User: The target is Craniofacial development protein 2 from Aquatica leii.

Target sequence: MIQPGKIRDIVQTLEKYKIDIIAIQELRWAEEGEINKSNYTIFWSGGKKQGNNGTGFIVTQKQMKNIIKFEAINDRISKLRIRGQISNTTLICVYAPTEVDTNEKKEDFYEKLIRECEKTP

Starting minibinder: LRIANINLNAPPPTAAERARSRRAARLLTRDPRRGFEELERELGRPVAAVIELTDDDAGPAIGVLPFRPR

A model of the two together, with the target as the first chain:
């Protein structure tokens, strides 16, 4: 699946560029979940089987206190809602289907994406 | 808040690819299907993006990147 070196490189990027949150596509992990480490947390949303698509977020531990919720929508869409001082923010991680996907898959993807965007206050 | 996105199975877009795709990226908030389809055409590969929506905002901010750190 994901190589240990890949995770380390991502964490180094967080630290080097002082990035608070990294949205990840093609994580290729199955199911959904949350893994808490000492200096970051990984949220992910995948499909039934590993090896396909997958979205998620890596969040620094400092920012975890501001995370309201993570929502696993499907293997192409996930959401992270973040508390702010004046207004809250929702991040939507997207891995879009391509021209070779069936119209049925593309329609399902856009229907869900639009619905999730409309839910955001 | 500093946000990036990384497609773990694709290289980051080049500066030229970013320049070619700026117009299509702006469509993602108004017409997502057309925006993502145009981006796929401009980039020649699957589109990975993050959409940022702020509750009391002047409009969503979108990062359109297949990105891999070096």
């Amino acid at each position: 699946m994901i190589q240990p070196g890949k995770i380390r490189d991502i964490v180094q990027t967080l630290e080097k560029y002082k990035i608070d949150i990294i949205a990840i596509q093609e994580l290729r992990w199955a199911e959904e979940g949350e893994i808490n480490k000492s200096n970051y947390t990984i949220f992910w949303s995948g499909g039934k089987k590993q090896g396909n698509n997958g979205t998620g977020f890596i969040v620094t531990q400092k920012q975890m206190k501001n995370i309201i919720k993570f929502e696993a929508i499907n293997d192409r869409i996930s959401k992270l809602r973040i508390r702010g001082q004046i207004s809250n923010t929702t991040l939507i991680c997207v891995y879009a289907p391509t021209e070779v996907d069936t119209n049925e898959k593309k329609e399902d993807f856009y229907e869900k994406l639009i619905r999730e965007c409309e839910k955001t206050p | 808040l500093r946000i990036a996105n990384i497609n773990l199975n694709a290289p980051p877009p080049t500066a030229a690819e970013r320049a070619r795709s700026r117009r299509a990226a702006r469509l993602l908030t108004r017409d997502p299907r057309r925006g993502f389809e145009e981006l796929e055409r401009e980039l020649g590969r699957p589109v990975a993006a993050v959409i940022e929506l702020t509750d009391d905002d002047a409009g969503p901010a979108i990062g359109v990147l297949p990105f891999r750190p070096r």

Model: All structures and binding effects discussed here are computed predictions, not measurements.

User: What does Ile51→Leu do? This binder strand residue pairs its backbone with the target's Ile92 and packs on Val94.

Model: The variant scores above the starting design and becomes the parent for further mutations. Leu51 keeps both contacts and also packs on Ile92, so moving the branch away from the backbone probably suits this hydrophobic patch.

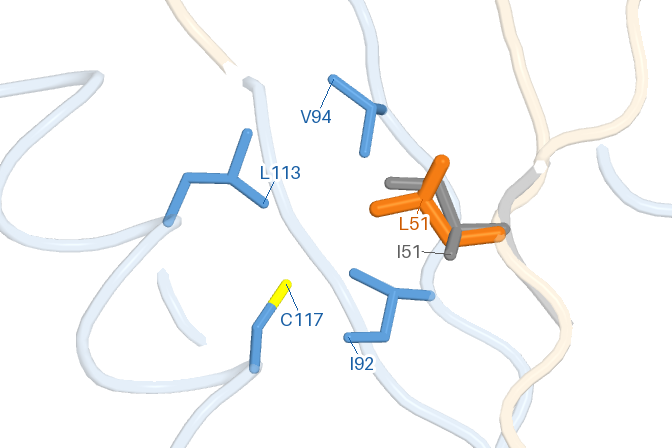
Ile51→Leu near the target's Ile92 and Val94, with the old side chain gray, the new one orange and target residues blue. Each close-up shows one of several predicted models, with close polar atoms joined by dashes; a bond that most other predictions lack is treated as absent in the text.

User: And Asp55→Leu? The loop aspartate forms a salt bridge with the target's Arg81, bonds to Asn88's backbone and touches Pro121.

Model: It scores far below the parent. Leucine keeps the backbone bond and rests on Ser87 and Pro121, but the salt bridge is gone, which likely explains the drop.

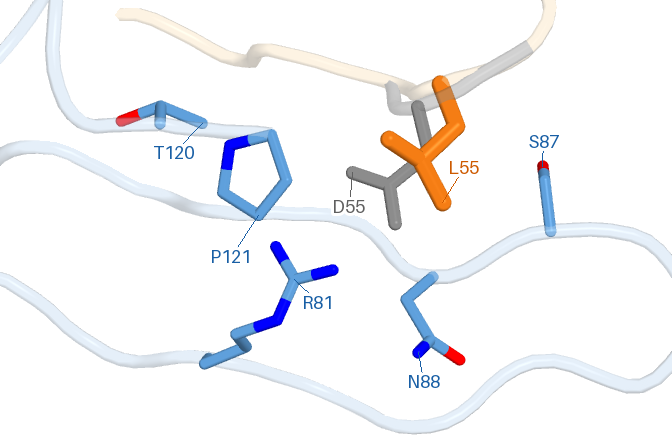
Asp55→Leu beside the target's Arg81, Asn88 and Pro121.

User: How about Phe36→Leu, Val47→Ala and Ala49→Val together? Phe36 packs from a helix onto the target's Val94, Ala96, Tyr110 and Leu113. Val47 bonds through its backbone to Ala96, and Ala49 to Gln25 and Val94.

Model: Scoring above the parent, this variant replaces it. Leu36 trades Leu113 for Phe109, the backbone bonds persist, and Val49 adds packing on Val94. The hydrophobic surfaces may fit better, though no single mutation can take the credit.

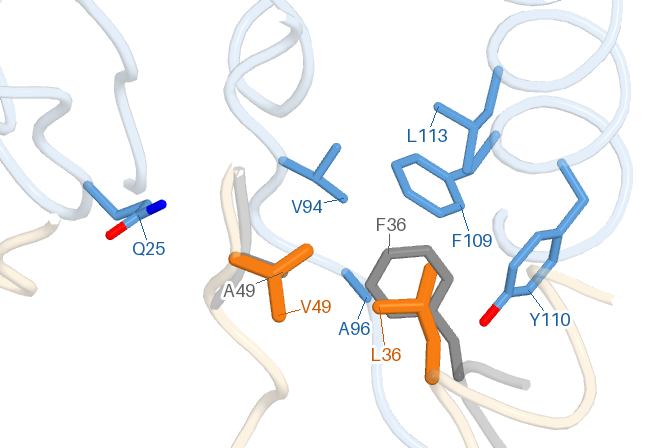
Phe36→Leu and Ala49→Val around the target's Val94, Phe109 and Tyr110.

User: What about Leu8→Ile, Pro46→Met and Val49→Ile? Leu8 lies against the target's Ile2, Ile24, Glu26 and Leu27, Pro46 against Tyr95 and Thr98, and Val49 against Val94.

Model: The score falls far below the parent's, and no reliable binding pose emerges. Any of the three altered shapes could be responsible.

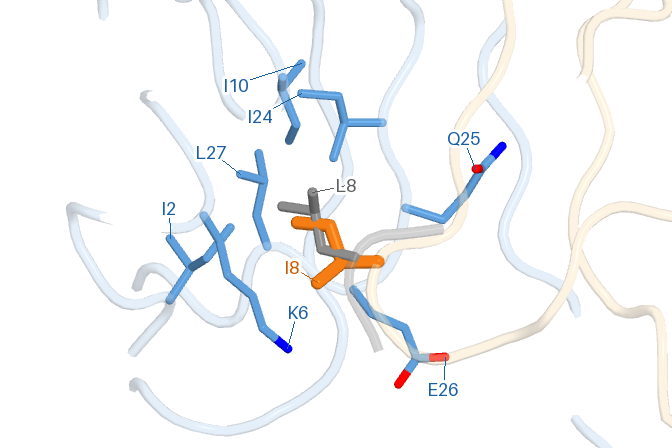
Leu8→Ile among the target's Ile2, Ile24 and Leu27.

User: Suppose we combine Asn5→Leu, Ile6→Leu and Arg33→Phe. Asn5 hydrogen-bonds to the target's Gln25, Ile6 packs on Ile22, and Arg33 pairs with Glu107 while touching Tyr110.

Model: This scores far below the parent, leaving the binder's placement uncertain. The new side chains cannot supply that hydrogen bond or salt bridge, a plausible but unisolated cause.

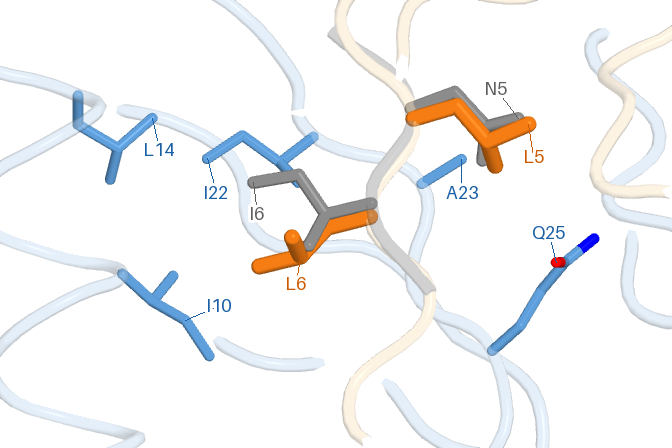
Asn5→Leu and Ile6→Leu near the target's Ile22 and Gln25.

User: What happens with Leu51→Glu? The leucine pairs with the target's Ile92 and packs on Val94.

Model: Glutamate puts the variant far below the parent, without a trustworthy pose. Burying a charge among hydrophobic side chains is probably too costly.

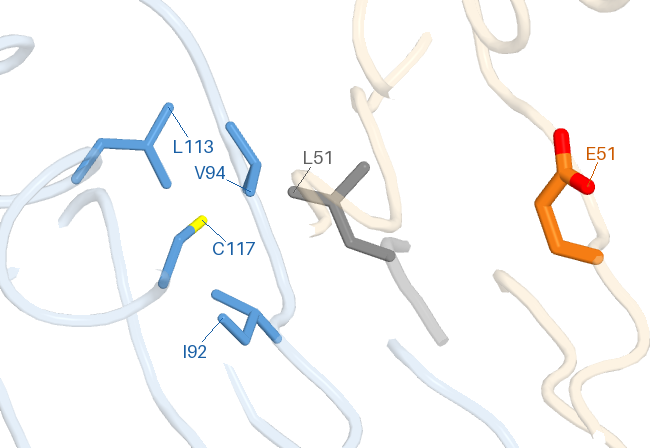
Leu51→Glu, laid onto the parent's pose, near the target's Ile92, Val94 and Leu113.

User: And Val49→Met? The valine packs on the target's Val94 and makes backbone bonds to it and Gln25.

Model: The result is a score far below the parent's. Methionine keeps the bonds but loses the packing, suggesting that a long side chain fits poorly where compact ones serve.

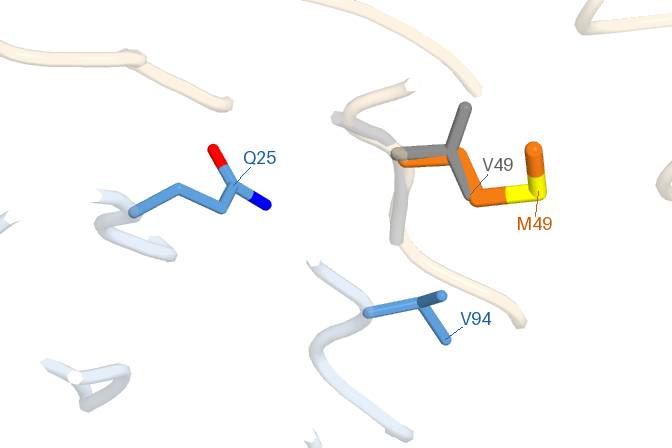
Val49→Met by the target's Gln25 and Val94.

User: How do Glu40→Asp, Ala47→Leu and Arg68→Tyr fare? Glu40 touches the target's Thr98 and bonds to Glu99's backbone, Ala47 pairs with Ala96, and Arg68 has no lasting partner.

Model: Together they score far below the parent. Asp40 loses both contacts, touching Tyr110 and lying near Glu99's like charge. Leu47 keeps its bond, and Tyr68 finds no steady partner. The binder's Leu36 also leaves Val94, so the helix may be displaced.

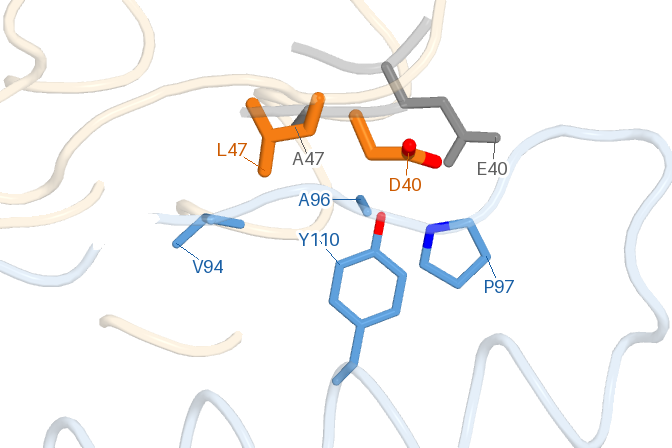
Glu40→Asp and Ala47→Leu near the target's Ala96 and Tyr110, with the parent laid onto the new pose.

User: What of Ile6→Phe, Ala48→Lys and Leu51→Ile? Ile6 packs on the target's Ile22 and pairs with Ala23 and Gln25. Ala48 touches Gln25, and Leu51 meets Ile92 and Val94.

Model: This variant scores below the parent. Lys48 gains a salt bridge with Glu26 and Phe6 reaches Ile10, but binder residues 6 and 8 lose their backbone pairing with Gln25. That fraying may contribute, as may undoing the earlier gain at position 51.

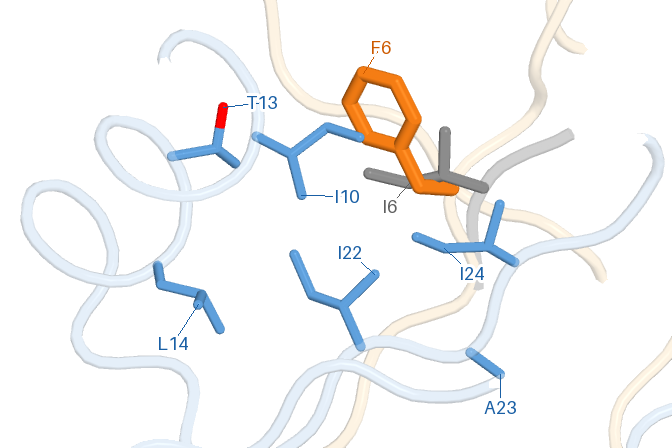
Ile6→Phe near the target's Ile10, Ile22 and Ala23.

User: Does Leu53→Ile matter? The leucine pairs with the target's Thr90 and packs on Ile92, Cys117 and Thr120.

Model: It scores about level with the parent, which stays. Isoleucine holds Thr90 and Thr120 but loses the other two, so that packing seems to have some slack.

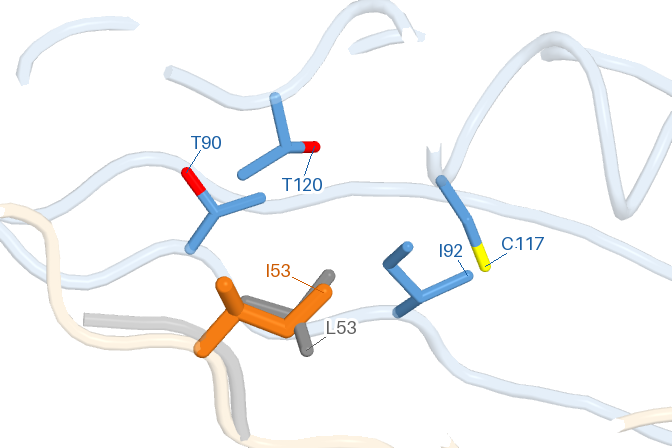
Leu53→Ile among the target's Ile92, Cys117 and Thr120.

User: And Ile3→Val, where the binder's first strand packs on the target's Leu91?

Model: The score hardly moves, and the mutation is not kept. Valine still reaches Leu91, so the extra carbon appears dispensable.

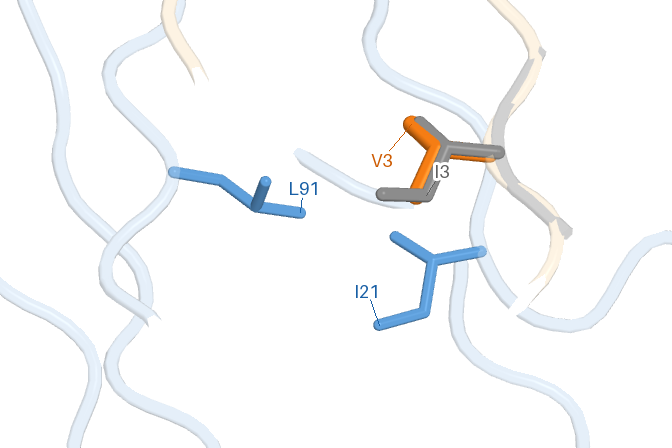
Ile3→Val beside the target's Ile21 and Leu91.

User: What about Glu52→Asp? The glutamate rests on the target's Thr89 and Leu91.

Model: The two score about alike, so glutamate remains. Aspartate touches only Leu91, implying that the Thr89 contact adds little.

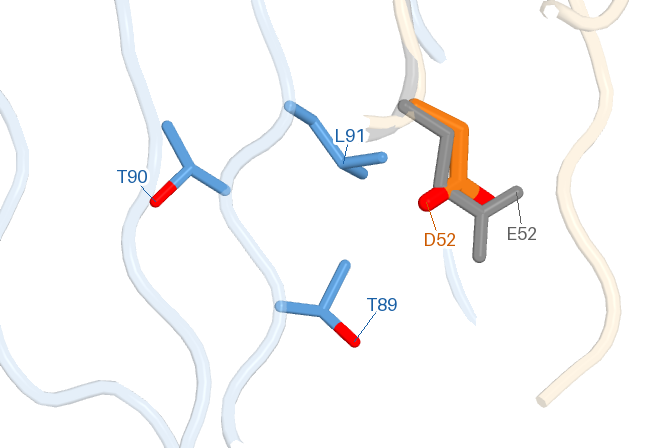
Glu52→Asp near the target's Thr89 and Leu91.

User: How does Thr54→Pro do? This strand threonine only grazes the target's Ser87, Asn88 and Thr89.

Model: Proline scores above the parent and is carried forward. Its own contacts remain faint, but the binder's Asp56 gains a backbone bond with the target's Pro121. The ring may hold the strand's end in a helpful shape, even though the binder's Leu51 loses its packing on Val94.

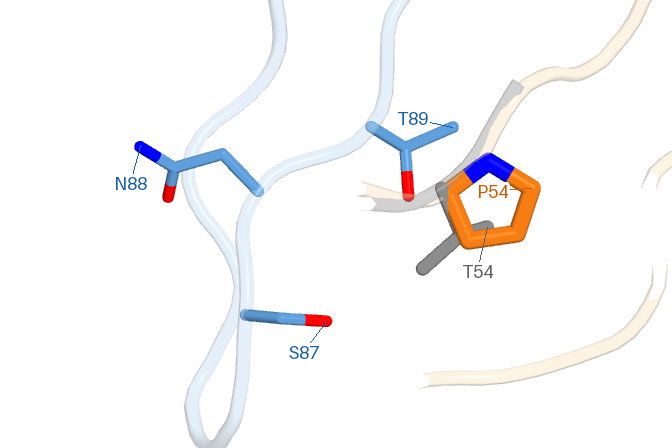
Thr54→Pro by the target's Ser87, Asn88 and Thr89.

User: And Arg2→Lys? The arginine bonds to the target's Tyr17 backbone, packs on Lys18 and Ile19, and pairs with Asp20 and Ile21.

Model: With a score close to the parent's, it is set aside. Lysine loses the packing but keeps the hydrogen bonds, which presumably matter more.

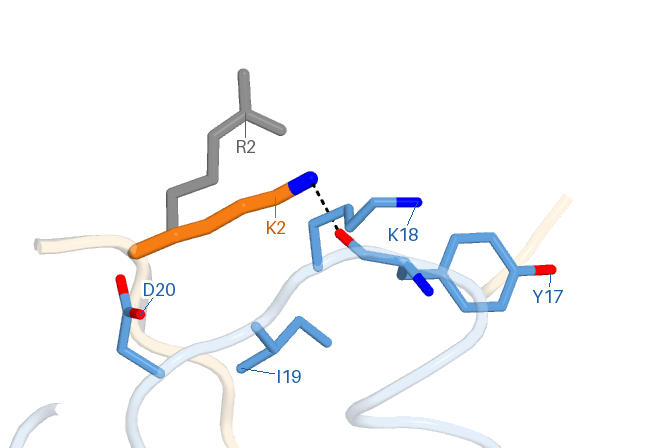
Arg2→Lys along the target's Tyr17, Lys18, Ile19 and Asp20.

User: What does Glu40→Ser do? The glutamate touches the target's Thr98 and bonds to Glu99's backbone, close to its negative charge.

Model: It scores neither clearly above nor below the parent, which is retained. Serine merely brushes Thr98, so losing the bond and relieving the repulsion may cancel out.

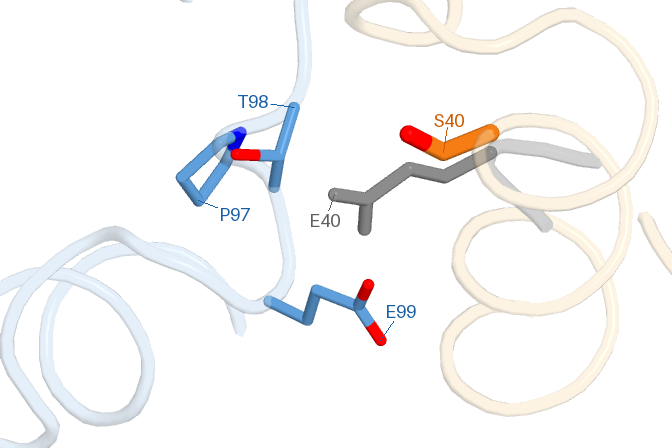
Glu40→Ser near the target's Thr98 and Glu99.

User: How about Ala4→Met, Arg33→Ile and Val50→Arg? Ala4 packs on the target's Ile19, Arg33 meets Glu107 and Tyr110, and Val50 touches Ala23.

Model: The combination scores far below the parent and yields no dependable pose. Crowding at position 4, the missing salt bridge or a buried charge at 50 could each contribute.

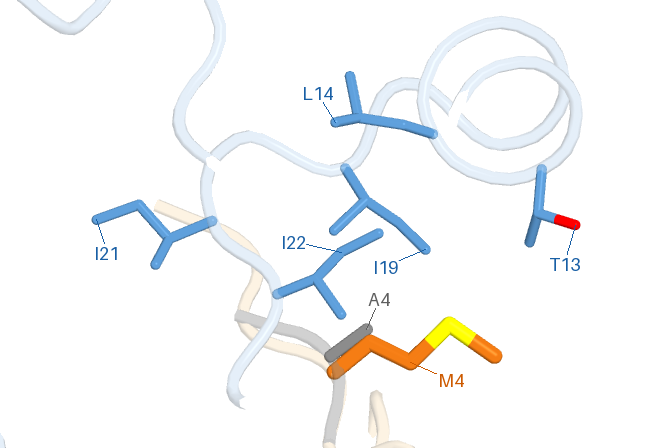
Ala4→Met near the target's Leu14, Ile19 and Ile22.

User: Which design comes out best, and what does this target want?

Model: The best carries Phe36→Leu, Val47→Ala, Ala49→Val, Ile51→Leu and Thr54→Pro. It scores far above the start, with a confidently predicted interface.

Final sequence: LRIANINLNAPPPTAAERARSRRAARLLTRDPRRGLEELERELGRPAAVVLELPDDDAGPAIGVLPFRPR

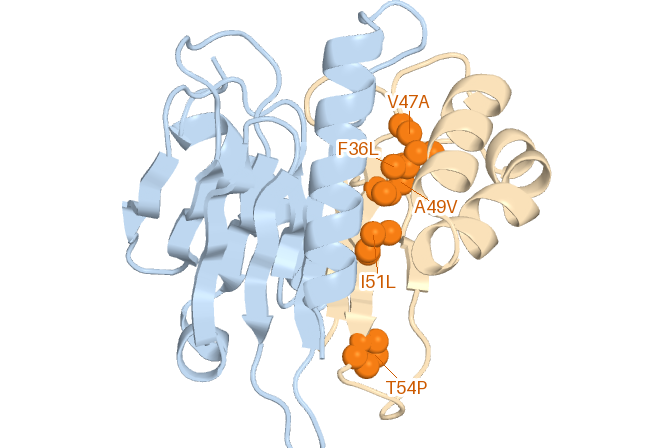
The whole final complex, with side chains that differ from the start shown as spheres.

The predictions favor two binder stretches that pair backbones with the target: residues 2 to 8 along Asp20 to Gln25, and 47 to 55 along Asn88 to Ala96. They favor leucine at 51 and compact valine at 49 by the target's Ile92 and Val94, aspartate at 55 facing Arg81, and proline at 54. Leu36 and Ala47 are supported only as a group with Val49.

Keeping Ala4, Asn5, Ile6, Leu8, Arg33 and Val50 in the binder looks prudent, although each changes only in combinations. Positions 2, 3, 52 and 53 tolerate conservative swaps, and 40 accepts serine. The predictions argue against a negative charge at 51, a long side chain at 49 and a hydrophobic replacement for Asp55.